The target is the bacterial phosphate regulon transcriptional regulatory protein PhoB.

Target sequence: MLKKVFICEDEPAIAKLIKLRLNADGFKDITIFDNGEKLCEHIKGEKPDLLLLDVMIPGIDGMTILKTLKGDDSSKHVKVIMLTALSKEADIVKCLDMGADDYITKPFSPAELSSRVKKILR

Starting binder sequence: MSEFTEEDFEELFREFARLLKEHGADGSIIEDFIDNLRRAFREARRRGGSGDEAIFEFYEEFAKIAAEKFDDEVFEEFMEIFERFLRKYRR

Predicted complex (target, then binder):
């Protein structure tokens, strides 16, 4: 797989879980960010094909990052799957209304994550 | 959303113990792992009660414990089992 994937998740074990599954799926170009400010600084110079973005991260929060990426002509093409502990329907609808391409609620199954990533990167 | 009790998670812990036994772990390793999970669950309950916040805190703590204790394949397998268990009780 030649697709570039960014993961923004501050819990190392969860980030590892995501990377392990995506590596097994053949996605090899994966960069992990544990902080929203670090992600935002890096993405100015390098855009991924897919961003897996936790809503609740240190620095600039995930919803703010989503809004910023989708509101900027240079980055609005980036596919964004939100990772959220927020299971309420209203919060999920808000993510989608702000331009998220999909969402995954935590706790998630690695198989479900795989299916959604493959679908969106087709 | 259903409330999760310590008894609900004891069922999950028994499933983990059984799977570790199937993977060849001895009783002391299994017992230590399960004791660590019990401590993590009680701490998550103390900080977040029985709602979604406690479940999320335990999920992250479980991931830390499993990633530390087991190789990548076993770690991923346990995370799959945990999500399946929670799906049963959340719906």

Every structure and outcome here comes from computed predictions of the interface, and no affinity has been measured.

Problem: What does Ala63Val, in the binder's third helix, do to the starting design?

Solution: It is predicted to weaken binding greatly. Ala63 only grazes the target's Ala13 and Ile14, and with valine the binder cannot be placed reliably. A branched side chain may fit poorly here, though the contacts do not establish why. The starting design remains the parent sequence, the best so far and the one each trial edits.

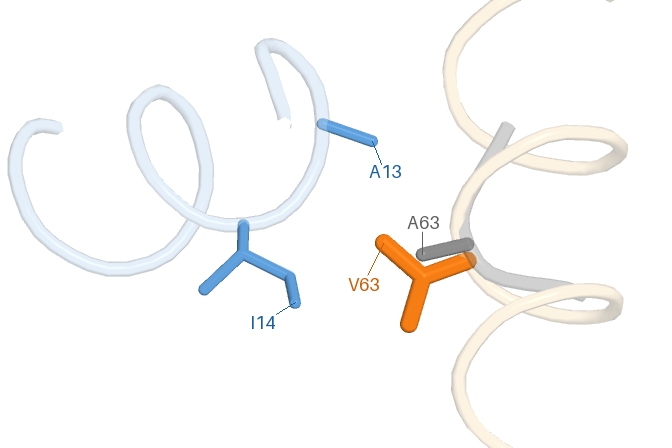
Ala63Val near target Ala13 and Ile14, with the old side chain gray, the new one orange and target residues blue. Only one of the repeated predictions is pictured each time, with dashes for its possible hydrogen bonds; only those that persist from model to model count as bonds in the text.

Problem: How does Phe56Leu + Phe75Leu + Leu86Ile fare?

Solution: It scores far below the parent sequence, with no dependable bound position. In the parent, Phe56 lies against target Lys106, Phe75 covers target Lys16, Leu17 and Leu20, and the binder's Leu86 meets target Pro107. The replacements are still hydrophobic, so shape and size probably matter too.

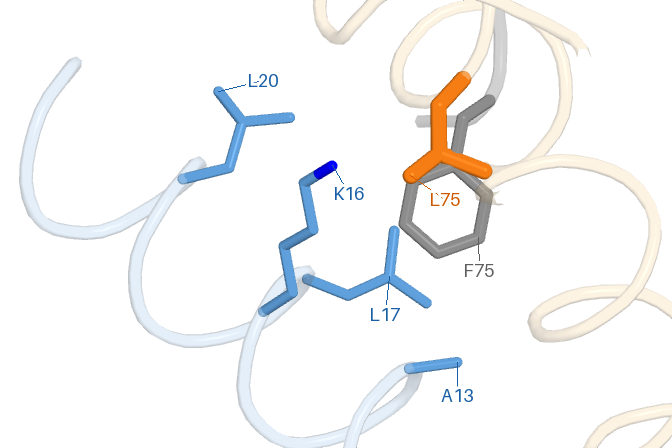
Phe75Leu beside target Ala13, Lys16, Leu17 and Leu20.

Problem: What follows from Phe56Tyr + Tyr59Thr + Asp72Tyr?

Solution: The variant is expected to be a much weaker binder, and its placement is uncertain. Tyr59 normally spans the target's Ile14, Lys106 and Pro107, a reach threonine lacks. Asp72 forms a salt bridge with target Lys16, which neutral tyrosine cannot. Either loss could matter, as could the hydroxyl added at position 56.

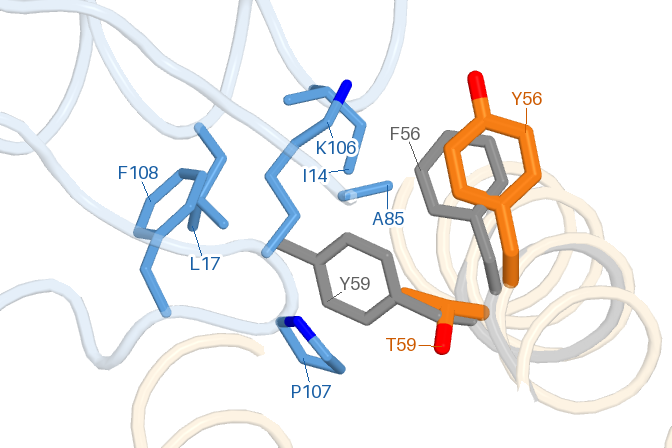
Tyr59Thr and Phe56Tyr, laid onto the parent's pose, near target Ile14, Ala85, Lys106 and Pro107.

Problem: What is the effect of Tyr59Ile + Lys64Arg + Phe75Met?

Solution: These edits are predicted to impair binding severely, leaving no settled arrangement. Arginine keeps the charge that pairs Lys64 with target Glu11, so suspicion falls more on the two lost aromatic rings, although this trial cannot separate them.

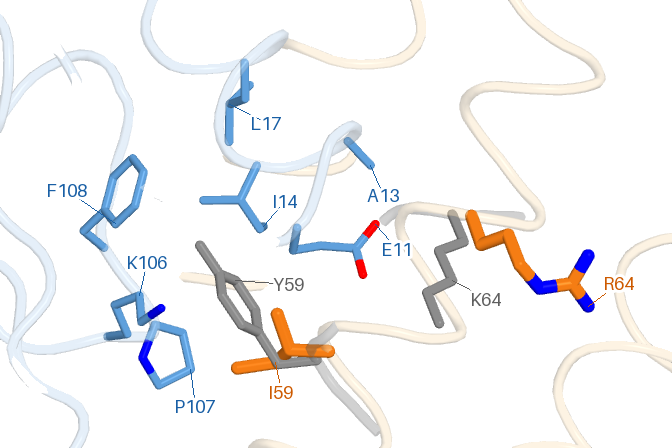
Tyr59Ile and Lys64Arg, overlaid on the parent's pose, near target Glu11, Ile14, Lys106 and Pro107.

Problem: Where does Phe56Glu + Ala63Leu + Glu76Val rank?

Solution: It scores below the parent sequence. Glu56 trades the ring's contact with target Lys106 for hydrogen bonds to target Leu86 and Ser87, and Leu63 reaches target Ile14. However, Tyr59 loses Ile14, and Val76 gives up a salt bridge with target Arg21 while only brushing target Leu20. The new contacts apparently do not repay the losses.

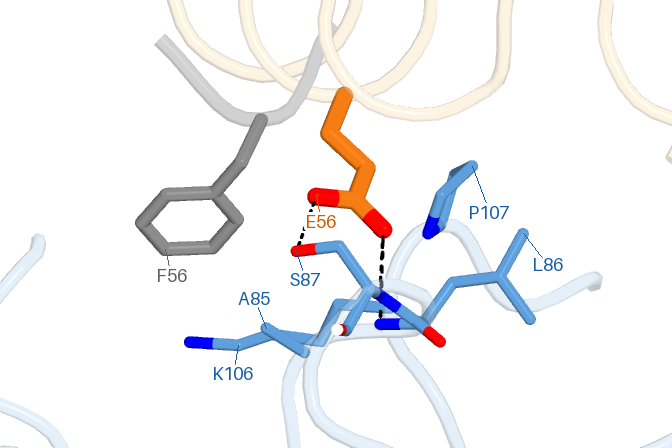
Phe56Glu among target Ala85, Leu86, Ser87, Lys106 and Pro107.

Problem: How does the design respond to Asp52Ala + Asp72Ser + Arg87Tyr?

Solution: It is predicted to bind far worse, and no trustworthy complex emerges. The edits remove the groups behind Asp52's hydrogen bond to target Ser87, Asp72's salt bridge to target Lys16 and Arg87's to target Glu112. Losing these together may leave too little to orient the binder.

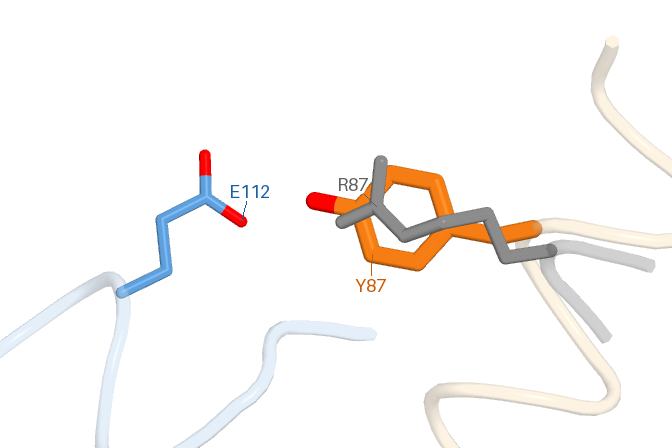
Arg87Tyr, placed on the parent's pose, beside target Glu112.

Problem: What happens with Met1Gln + Phe56Trp + Glu83Arg?

Solution: The combination is predicted to weaken binding sharply, and the binder finds no definite seat. Met1 has no lasting contact with the target. Tryptophan may crowd the site by target Lys106, or arginine may be too long where Glu83, in the fourth helix, meets target Phe108 and Ser109.

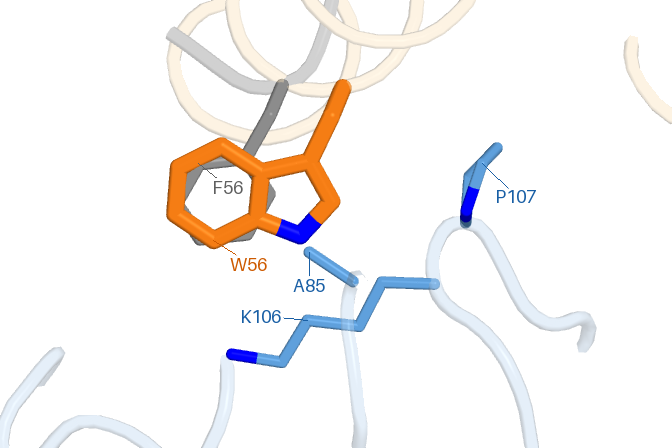
Phe56Trp near target Ala85, Lys106 and Pro107.

Problem: What does Tyr59Trp + Phe75Gln + Glu83Lys bring?

Solution: The result is expected to be a far weaker binder, without a reliable position. Lysine could in principle attract target Glu112, but the trial also enlarges the ring beside target Pro107 and puts a polar amide against target Leu17 and Leu20. The individual effects stay hidden.

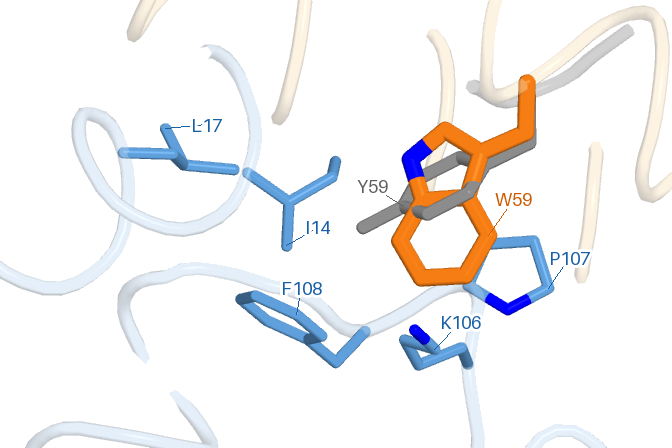
Tyr59Trp, superposed on the parent's pose, near target Ile14, Lys106, Pro107 and Phe108.

Problem: How does Tyr59Trp + Lys64Thr + Asp72Met compare with the parent sequence?

Solution: It scores far below, and the docking is unresolved. Besides changing the ring at position 59, it removes the charges that pair with the target's Glu11 and Lys16, a plausible source of the loss.

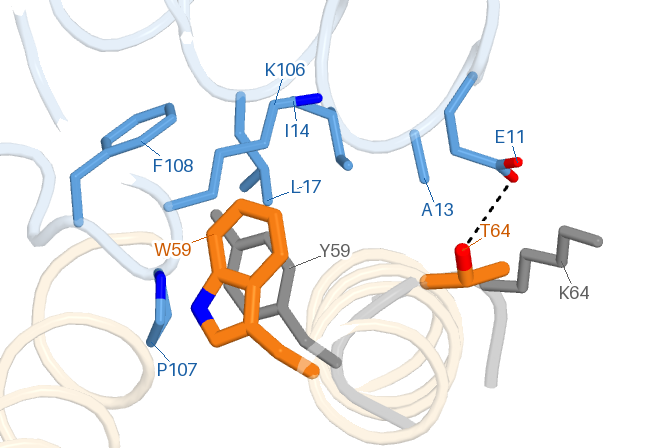
Tyr59Trp and Lys64Thr near target Glu11, Ile14, Lys106 and Pro107.

Problem: What does Asp72Trp do by itself?

Solution: This edit is predicted to impair binding greatly, leaving the complex ill defined. Asp72, in the fourth helix, touches target Leu20 as well as pairing with target Lys16. A large ring might seem suited to the leucine, but the lost charge, the added bulk or both appear to outweigh that.

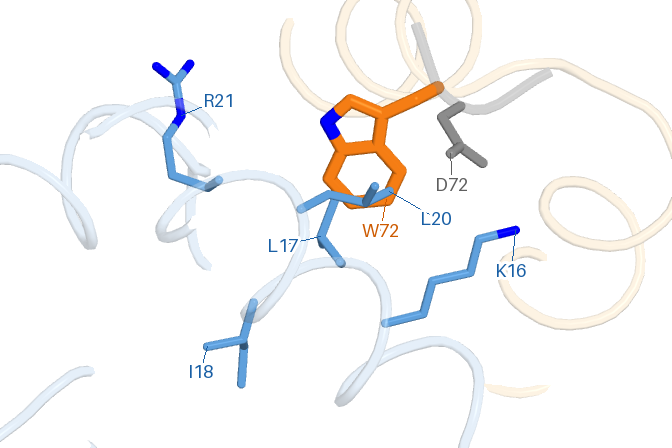
Asp72Trp, laid onto the parent's pose, near target Lys16, Leu17, Leu20 and Arg21.

Problem: What does Glu83Ala do by itself?

Solution: It is predicted to strengthen binding greatly. Glu83 rests against the target's Phe108 and Ser109, but holds its negative charge near target Glu112. Alanine keeps both contacts and presumably relieves the repulsion. Its small size may also help, since the arginine and lysine variants lost, albeit with other edits. This becomes the parent sequence.

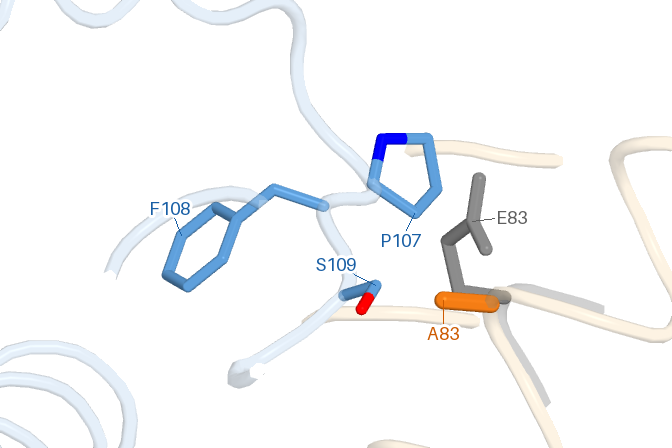
Glu83Ala beside target Pro107, Phe108 and Ser109.

Problem: With Ala83 in place, how does Ala63Val fare?

Solution: It is predicted to bind much worse. Val63 now presses against target Ala13, and Met79 gains target Pro110, but Glu60 draws away from target Glu11 and Phe75 loses target Lys16. The valine seems to disturb the fit of its neighbours.

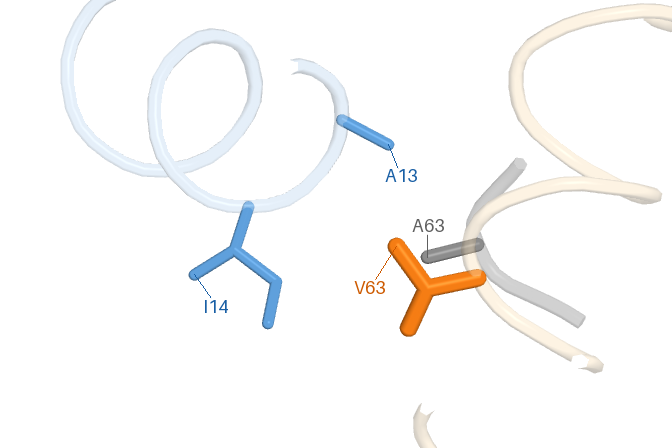
Ala63Val next to target Ala13 and Ile14.

Problem: What comes of Tyr59Ile + Asp72Ile + Arg90Val?

Solution: It scores far below the parent sequence. Ile59 retains target Pro107 but loses Ile14 and Lys106. Ile72 touches target Leu17 and Leu20 at the price of the Lys16 salt bridge, and Val90 drops a hydrogen bond to target Thr105. Lys64's salt bridge and part of Phe75's contact also go, suggesting a broadly loosened interface.

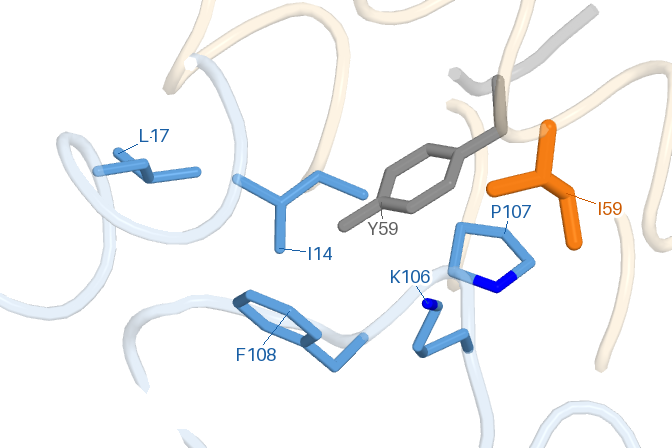
Tyr59Ile near target Ile14, Lys106, Pro107 and Phe108.

Problem: What is the outcome of Phe56Tyr + Glu76Ala + Met79Gln?

Solution: The edits are predicted to weaken binding heavily, with no convincing placement. In the parent, Phe56 contacts target Ala85 and Lys106, Glu76 contacts target Leu17, Pro110 and Arg21, and Met79 also leans on Leu17. Shortening one side chain and making two more polar probably erodes this largely nonpolar fit.

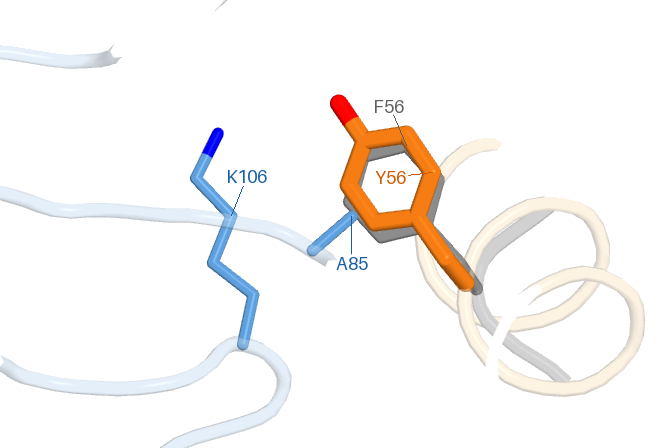
Phe56Tyr beside target Ala85 and Lys106.

Problem: How does Asp52Asn + Asp72Val + Met79Thr perform?

Solution: It is expected to be a much weaker binder. Val72 loses the salt bridge to target Lys16, Thr79 exchanges target Leu17 for Ser109, and Asn52 makes no persistent contact. The binder shifts, pulling Phe75 off target Lys16 and Leu20 and Glu60 off target Lys106. Positions 72 and 79 likely help keep the fourth helix seated.

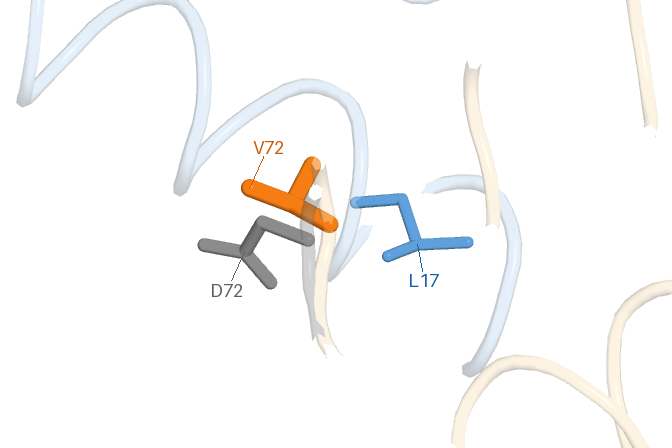
Asp72Val near target Leu17, with the old binder laid onto the new pose.

Problem: What results from Asp52Tyr + Tyr59Phe + Phe75Ile?

Solution: The variant is predicted to bind far worse, and its position is indeterminate. Asp52 only skims target Ser87 in the parent. Phenylalanine at 59 keeps the ring but lacks the hydroxyl, while isoleucine at 75 offers less surface to target Lys16, Leu17 and Leu20. No single edit can be blamed.

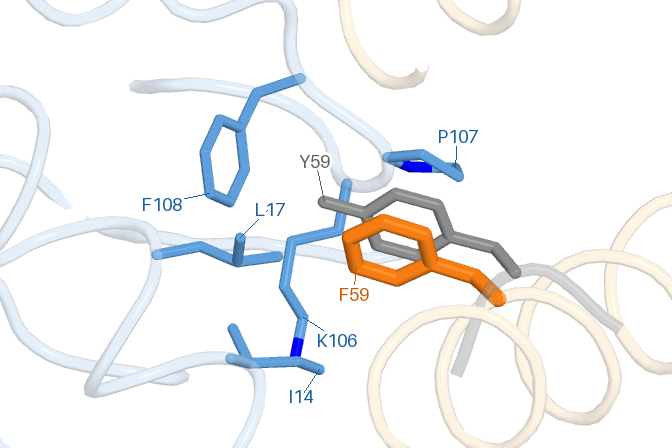
Tyr59Phe near target Ile14, Lys106, Pro107 and Phe108.

Problem: What does Leu20Met + Glu60Tyr + Arg87Gln do?

Solution: Together they are predicted to improve binding. Glu60 pairs with target Lys106 but sits near the like charges of target Glu9 and Glu11. Tyr60 removes that conflict, hydrogen bonds to Glu9 and Lys106, and reaches target Ile14. Gln87 replaces a salt bridge to target Glu112 with hydrogen bonds to it and to the backbone of target Pro107. The binder's residue 20 stays off the interface. Positions 60 and 87 are the likelier contributors, and all three edits enter the parent sequence.

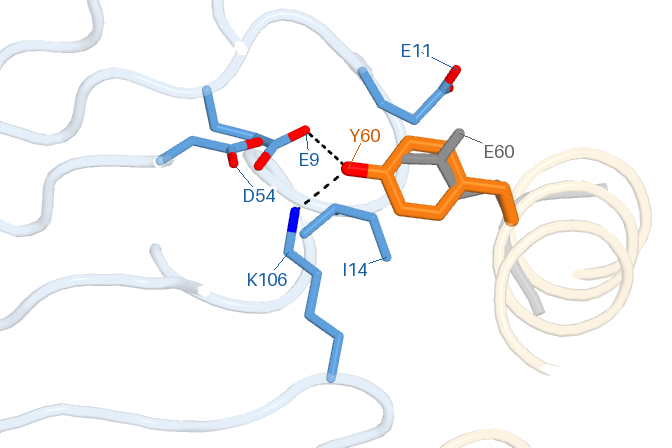
Glu60Tyr among target Glu9, Glu11, Ile14, Asp54 and Lys106.

Problem: Where does Asp52Asn + Glu76Val + Arg90Val stand?

Solution: It scores above the parent sequence and is kept. Val76 gives up the salt bridge to target Arg21 but adds target Leu20 to its contacts with Leu17 and Pro110. Val90, just past the fourth helix, exchanges a backbone hydrogen bond to target Lys106 for contact with target Leu86, retaining Pro107. Asn52 only brushes target Ser87. Wider nonpolar contact may explain the gain, but each edit also appeared in a losing trial, so context seems to matter.

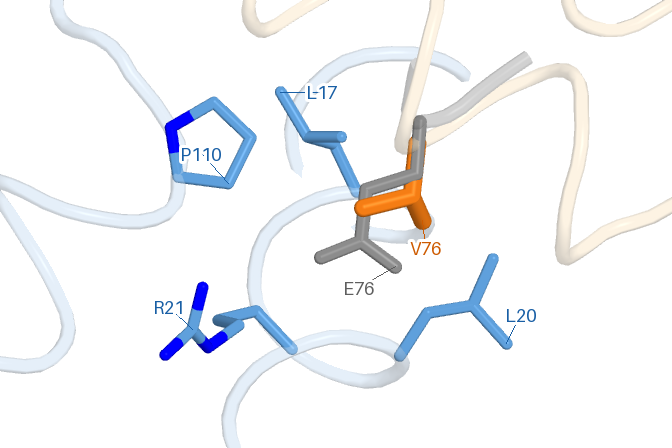
Glu76Val near target Leu17, Leu20, Arg21 and Pro110.

This design is the overall best and is predicted to bind far better than the start. It carries Leu20Met + Asp52Asn + Glu60Tyr + Glu76Val + Glu83Ala + Arg87Gln + Arg90Val.

Final binder sequence: MSEFTEEDFEELFREFARLMKEHGADGSIIEDFIDNLRRAFREARRRGGSGNEAIFEFYYEFAKIAAEKFDDEVFVEFMEIFARFLQKYVR

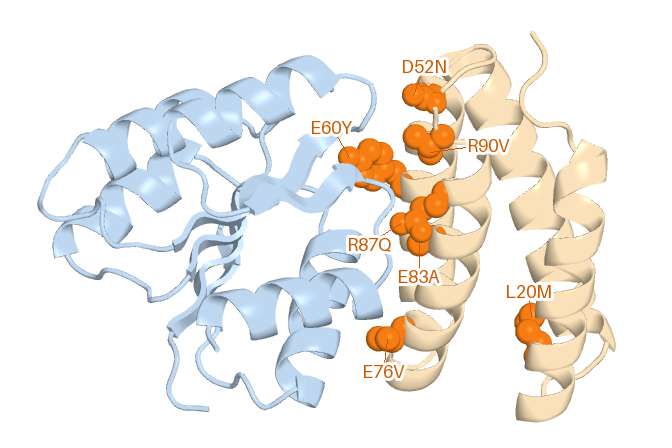
The final complex, with the target pale blue, the binder pale orange and side chains that differ from the start as orange spheres.

For this target, the predictions favor a nonpolar centre with well-placed polar partners. On the binder's third helix, aromatic Phe56, Tyr59 and Tyr60 gather around target Lys106 and, between them, cover Ile14 and Pro107. On the fourth, Phe75, Val76 and Met79 cover target Leu17 and its neighbours Leu20 and Pro110, while the binder's Leu86 and Val90 meet target Pro107. Lys64 and Asp72 supply opposite charges for target Glu11 and Lys16, and Gln87 hydrogen bonds to target Glu112.

The predictions also favor alanine at binder positions 63 and 83. They argue against valine at 63, tryptophan at 72 and acidic side chains facing the target's glutamates, most clearly at 83. Every variant that replaced Phe56, Tyr59, Phe75 or Met79 scored lower, although always alongside other edits, so these are best kept.